# Editing an antibody Fv against a HigB family toxin

The target was a bacterial HigB family toxin from a type II toxin-antitoxin system.

Target sequence: MKHSTTSRFWKCYDSLPVEIRTLADKNYDLLKSDSRHPSLHFKKVGKVWSVRIGIHHRAIAIEVDDGFLWMWIGLHSEYDKLIA

Starting Fv, with each chain numbered sequentially: VH: EVQLVESGGGLVQPGGSLRLSCAASGFTFSNYTMNWVRQAPGKGLEWVGEIEIELFGGTTHYAESVKGRFTISRDDSKNSLYLQMNSLKTEDTAVYYCARGELRLLVVTEDGGRKTPWGQGTTVTVSS VL: DIVMTQTPLSLSVTPGQPASISCKSSQSLSHRRYRKYVNWVLQKPGQSPQRLIYEGSNRFSGVPDRFSGSGSGTDFTLKISRVEAEDVGVYYCMQTGYHPTFGQGTKLEIK

The two are predicted to dock like this:
């Protein structure tokens, strides 16, 4: 299972507070070691996959041939608009 | 296998227009941001622009050197990427390549070897 | 946009001698795992670019072990421990953590 990122993901990531960027890095490491860890809430939502980054943030991936392509990270309110 | 095949290049005069195409196969095209990259004769590689997937509105971004003159579009039903080039200048003379936006392919190297993730490209020559 | 700056732009090397090419990015590529998106490519005369190094230090299949990549932060280096005649061409660094951007190229020639 491979995890890749896009330029959009890093643009979104760079705009986050440092605390959230640190948490995102931690959750990415956790995702790679234990994708079923309860704190991640790693699940398919429609055509995308999502993971929780603390209480107020989410990240989105698309499933690709050999893993996941992470495309976005941001506020939960923005996430709700994207997946609606 | 992943394949990207560019076409539509040719000779055009300054101020002219040309439309390039890229046919994709071997992957789920609609899941990837797509890019155009070019290389002028005897020069280095230059990113031209990108188009995002439909989930993010299919938005486009361009290098400053082409902004306002070039338009990138895609047709996910035909697995095709396009570059509309208007108001062409001699400095737009280059080989044009299309490329997938996801460029961190940790595994692709085992089978693909040293070849680029780009095809042969298509040549655009802008001269009077 | 992330600017990649290569030095030198031209390098003339006696066969068997080492060569070193530097690439400097306008933003740090390490602290957000960006170094995993630094690649090196070689364009031999009359050919399309071919991949040498991915994720800063890993050789693509078929690349001789005399090629090595290193670096972090804003500074990345490609080294060739013993230059051979087949190594002639233009070397580019590129980053793919954002949309792809490329160095200007370094032309390697044999003396």

All structures and binding changes described here were computed predictions, not measurements.

## The CDR-H2 and CDR-L1 contacts

The first design paired the heavy-chain edit H:E52Y with the light-chain edit L:Y34Q. H:E52 had formed a salt bridge with target R8 (target residues carry no prefix), while L:Y34 had no stable partner. Predicted affinity fell sharply, and the complex could not be placed reliably. Losing the charge pair was a plausible cause.

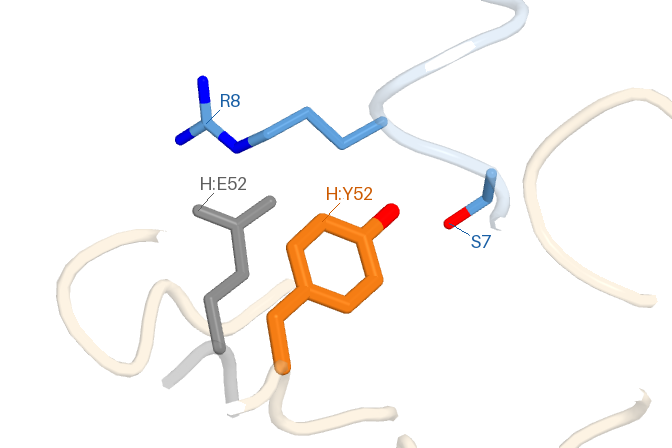
H:E52Y overlaid on the starting pose near S7 and R8, with the old side chain gray, the new one orange and target residues blue. Each close-up shows one of several predicted models, with close polar atoms joined by dashes; the text follows the consensus of the predictions, so the two can differ.

Next came H:I53L/H:R104H/L:R32L. H:I53 had rested against I62 and M71, H:R104 had grazed S4, and L:R32 had contacted Y13 and paired with D14. This design underperformed the start in silico. Its pose was uncertain, so altered hydrophobic fit and a missing salt bridge were only possible explanations.

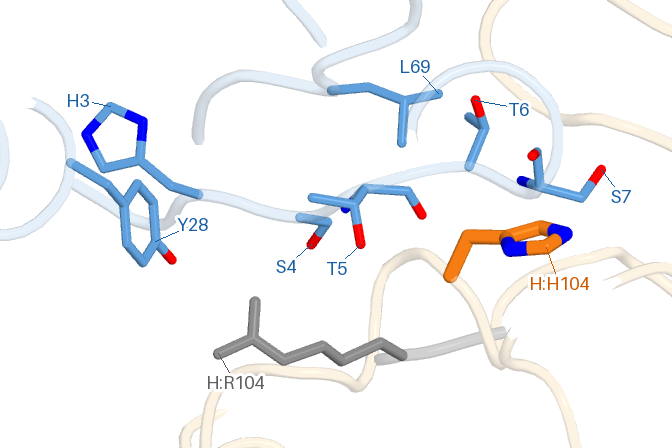
H:R104H overlaid on the starting pose beside target residues H3 to S7.

L:R32S/L:R33Y/L:Y98D again replaced the partner of Y13 and D14. L:R33 had paired with D29 while sitting near the like-charged K32, and L:Y98 had brushed K11. The edits were predicted to weaken binding. The Fv shifted and none of the new residues found a steady contact, suggesting that the salt bridges went uncompensated.

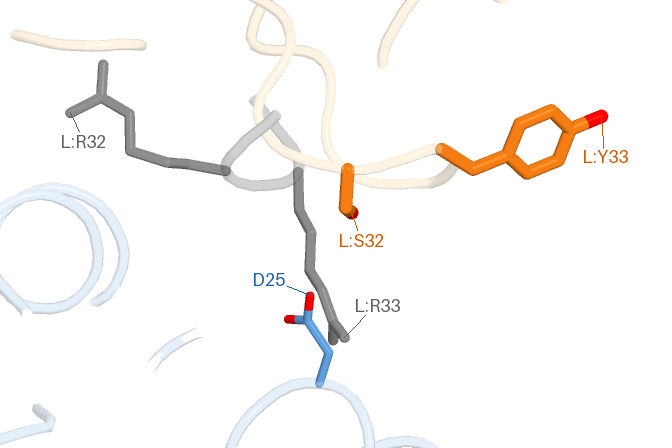
L:R32S/L:R33Y near D25, with the old binder overlaid on the new pose.

## CDR-H3, CDR-L1 and the target's N-terminal region

In H:R104Y/H:V107D/L:R35I, the original residues had made little contact: H:R104 skimmed S4, H:V107 skimmed D66, and L:R35 had no consistent partner. Predicted affinity rose, and all three edits were carried forward as the running best.

In a shifted pose, H:Y104 hydrogen-bonded with T5, including backbone to backbone, and lay against T6 and S7. H:D107 contacted and hydrogen-bonded to Y28 and formed a salt bridge with K32, while L:I35 settled against W10. Elsewhere, H:L103 reached L69, and H:L106 gained packing and a backbone hydrogen bond with target H3. Backbone pairing along an exposed strand can hold a loop in register and probably helped here, although no single edit could be credited.

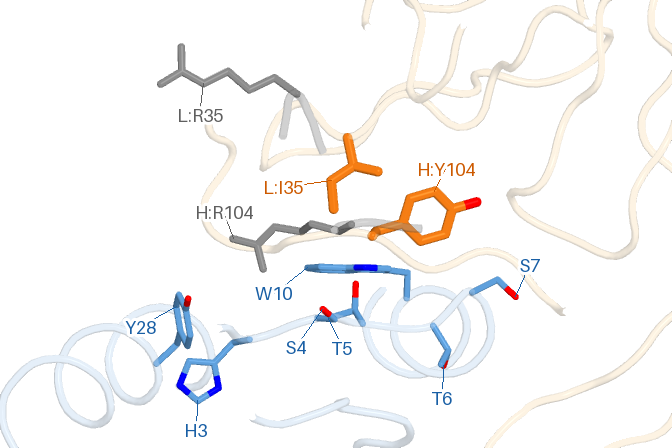
H:R104Y/L:R35I with target residues H3 to S7, W10 and Y28.

H:L106I/L:R32K followed. Besides its backbone bond, H:L106 had nestled among target H3, T5, W10 and Y28, while L:R32 now sat near the positive R21. The design underperformed the running best in silico. L:K32 gained a salt bridge with D25, but H:I106 lacked the backbone bond and the W10 contact. Isoleucine branches closer to the backbone than leucine, which may have disturbed the pairing.

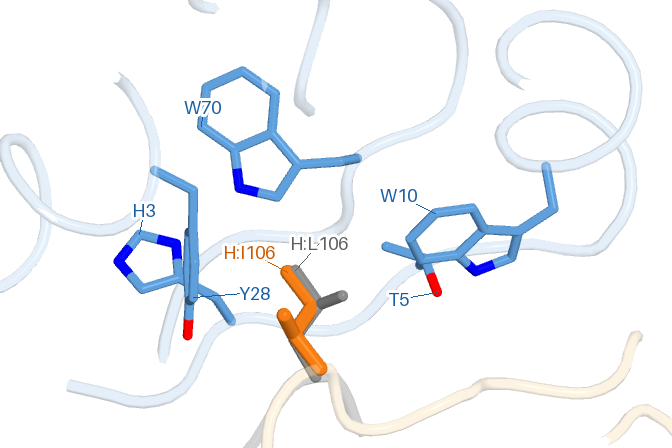
H:L106I among target H3, T5, W10, Y28 and W70.

H:Y32W/L:R32D/L:R33A changed a tyrosine touching L69, the arginine near R21, and an arginine now salt-bridged to D25. Predicted affinity dropped steeply. No dependable pose emerged, though the bulkier ring or CDR-L1's loss of positive charge near D25 could have contributed.

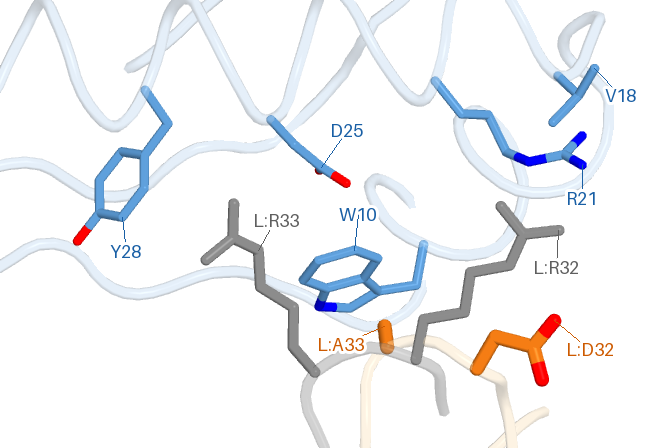
L:R32D/L:R33A overlaid on the earlier pose near R21 and D25.

L:R32E/L:R33H/L:T96S altered the same arginines, plus a threonine lightly touching S7. Binding was predicted to weaken. L:E32 had no steady partner, L:H33 only grazed D25, and L:S96 still brushed S7. H:E102 gained packing with T6, but H:L103 and H:Y104 lost theirs with L69, T6 and S7, so the light-chain changes apparently reached CDR-H3.

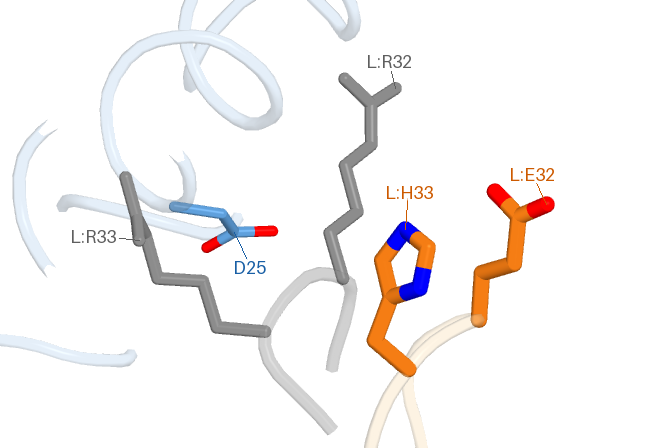
L:R32E/L:R33H near D25, with the old binder overlaid on the new pose.

H:Y104F/H:L106Y changed the residues whose backbones paired with target T5 and H3. Predicted affinity fell. The Fv moved, leaving H:F104 without stable contact and H:Y106 just reaching W10, while H:D107 lost its hydrogen bond to Y28. Tyrosine may have been too large for the leucine's niche, though the missing hydroxyl at H:104 could also have mattered.

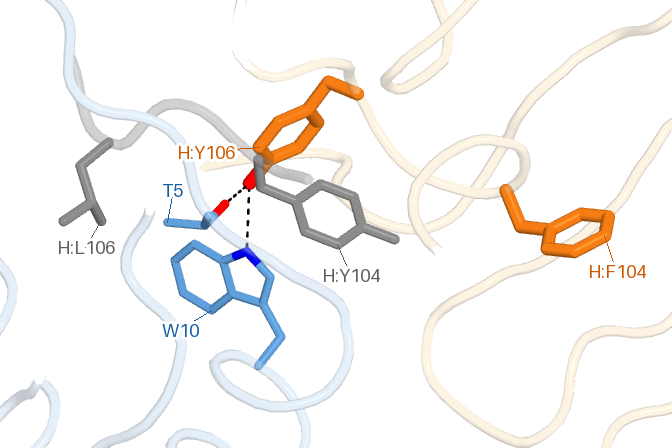
H:Y104F/H:L106Y near T5 and W10, with the old binder overlaid on the new pose.

## The M71 patch and the helical face

H:F56D/H:L106K/L:R32L replaced a phenylalanine lodged among R8, M71, W72 and L82, the leucine on the N-terminal strand, and the arginine near R21. It underperformed badly in silico, with no trustworthy pose. Putting charges into two packed sites was probably costly, since charged groups must shed water to enter them.

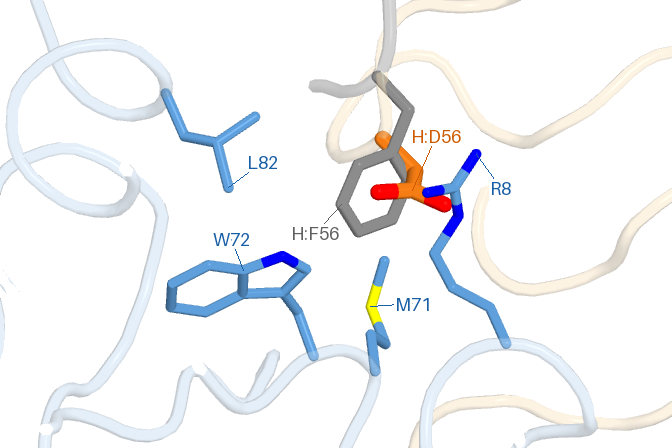
H:F56D overlaid on the earlier pose among R8, M71, W72 and L82.

L:R32L/L:R33Y removed the charge near R21 and the one paired with D25. The pair was predicted to weaken binding greatly. In a shifted pose, L:L32 brushed D25 and L:Y33 leaned on D29. H:L105 reached S4, but H:Y104 lost its bonds to T5 and H:L103 left L69, which likely outweighed any relief of repulsion.

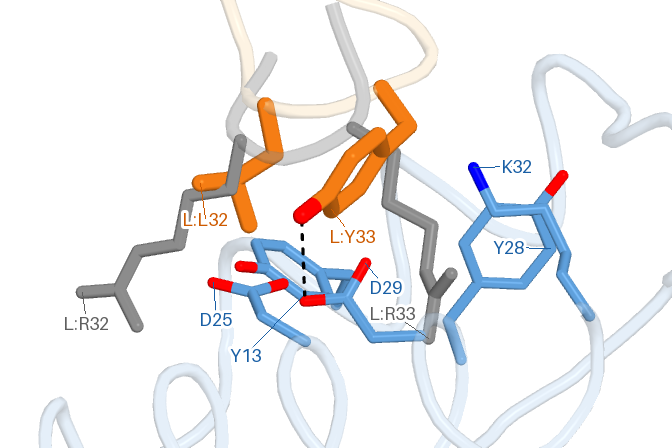
L:R32L/L:R33Y near D25 and D29, with the old binder overlaid on the new pose.

H:E102T/L:R33Y changed D25's partner along with a glutamate that had skimmed T5, T6 and S7. Predicted affinity fell far below the running best. H:T102 met T6, and L:Y33 touched W10 and hydrogen-bonded to D25. However, the Fv moved, again losing H:Y104's bonds to T5 and H:L103's contact with L69. The local gains seemingly could not replace the strand pairing.

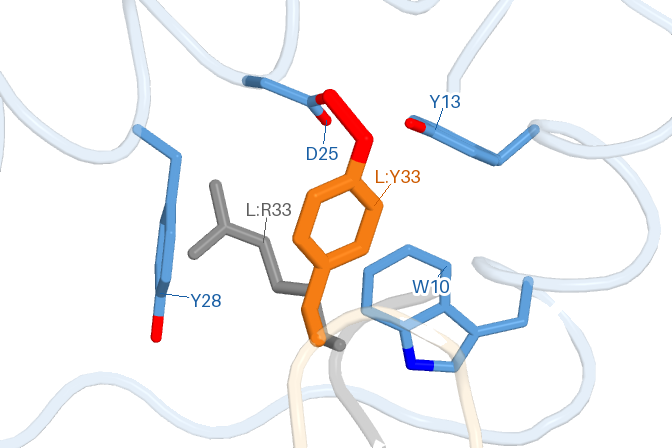
L:R33Y with W10, Y13, D25 and Y28.

In H:I53V/H:F56I/H:L105D, the first two original residues had covered the M71 patch, while H:L105 had grazed target K2, H3 and S4. The design underperformed in silico. H:V53 kept M71, and H:D105 gained a salt bridge with K2 and a hydrogen bond to S4. Yet H:I56 reached only M71, and H:Y104 lost a bond to T5. Isoleucine probably could not span the surface the ring had covered.

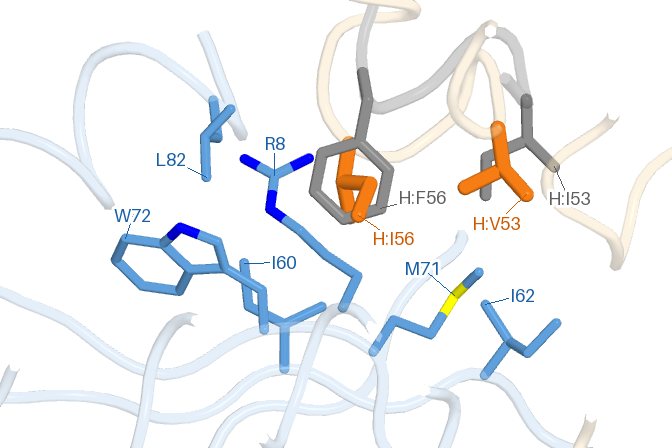
H:I53V/H:F56I near R8, I62, M71, W72 and L82.

H:F56K/H:Y104K exchanged the rings on the M71 patch and beside T6 and S7 for lysines. A large loss of affinity was predicted. Without a reliable pose, the cause stayed uncertain, but flexible, charged side chains were unlikely to reproduce aromatic packing.

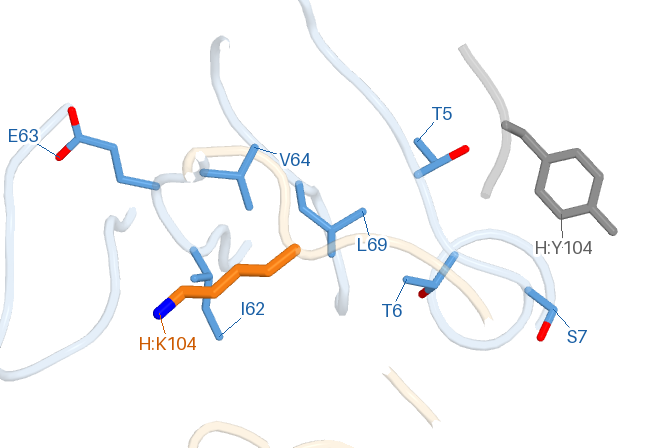
H:Y104K overlaid on the earlier pose near T5, T6, S7 and L69.

L:R32D/L:R33N returned to the arginines beside R21 and D25. Predicted affinity fell heavily. L:D32 ended up near the likewise negative D25, L:N33 found no stable partner, and the shifted Fv lost H:Y104's bonds to T5. Reversing the charge appeared to trade one repulsion for another.

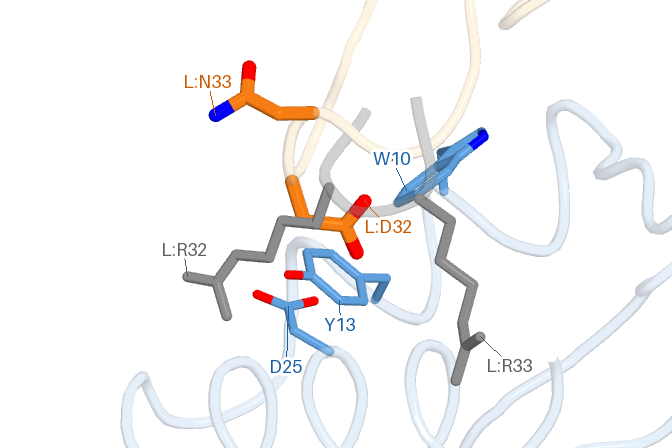
L:R32D/L:R33N near W10, Y13 and D25, with the old binder overlaid on the new pose.

H:N31I/H:L55I/H:F56E changed residues that had touched I62, V48 and the M71 patch, respectively. Binding was predicted to weaken severely, and the Fv's placement was unclear. A carboxylate on that largely nonpolar patch was a likely, though not isolated, cause.

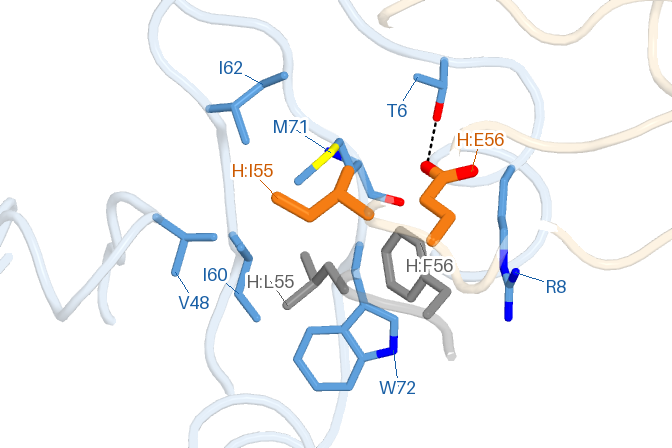
H:L55I/H:F56E with R8, V48, I62, M71 and W72.

H:L103H/L:R33Y replaced the leucine against L69 and the arginine paired with D25. It outperformed the running best in silico, and both edits were kept. H:H103 retained L69, while L:Y33 lay against W10 and Y28. L:R32 gained Y13 and H:L55 gained M71, although H:Y104 left T6 and S7 and L:Y37 left W10. Aromatic packing with the strand pairing preserved may explain the gain. Since L:R33Y had also appeared in three losing designs, any benefit seemed to depend on the surrounding sequence.

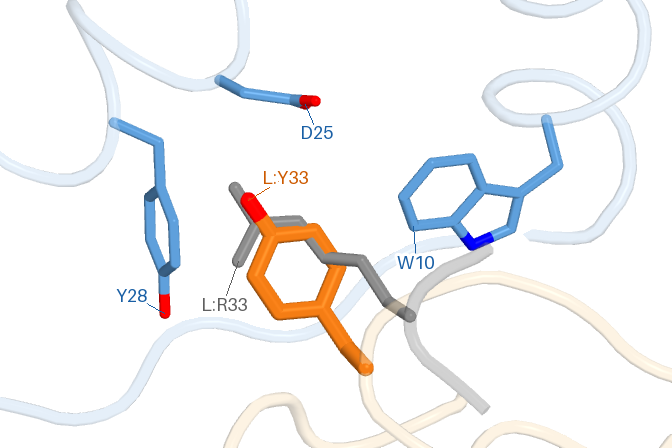
L:R33Y beside W10, D25 and Y28.

## The whole interface

The best design overall carried H:L103H/H:R104Y/H:V107D/L:R33Y/L:R35I. It far outperformed the start in silico, with a confidently modelled interface.

Final sequences: VH: EVQLVESGGGLVQPGGSLRLSCAASGFTFSNYTMNWVRQAPGKGLEWVGEIEIELFGGTTHYAESVKGRFTISRDDSKNSLYLQMNSLKTEDTAVYYCARGEHYLLDVTEDGGRKTPWGQGTTVTVSS VL: DIVMTQTPLSLSVTPGQPASISCKSSQSLSHRYYIKYVNWVLQKPGQSPQRLIYEGSNRFSGVPDRFSGSGSGTDFTLKISRVEAEDVGVYYCMQTGYHPTFGQGTKLEIK

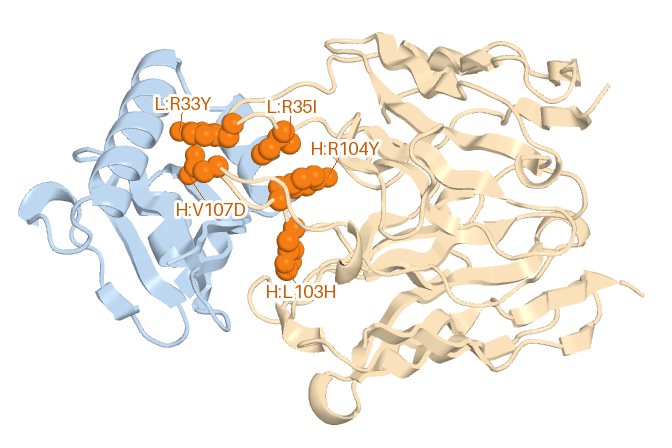
The final complex, with the target pale blue, the binder pale orange and side chains that differ from the start as orange spheres.

The predictions favored a binder that held three areas together. Along the N-terminal strand, H:Y104 and H:L106 paired their backbones with target T5 and H3, supported by an acid at H:107 for Y28 and K32 and by H:H103 against L69. On the M71 patch, they favored an aromatic ring at H:56 and aliphatic side chains at H:53 and H:55, with H:E52 pairing with nearby R8. On the helical face, they favored L:H31, L:Y33 and L:I35 around W10, with L:R32 reaching Y13 and D25.

The changes to avoid, by these predictions, were charge or a smaller side chain at H:56, reshaping H:L106, and replacing L:R32, although none was tested alone. Added contacts never rescued a design that gave up backbone pairing with the target's strand.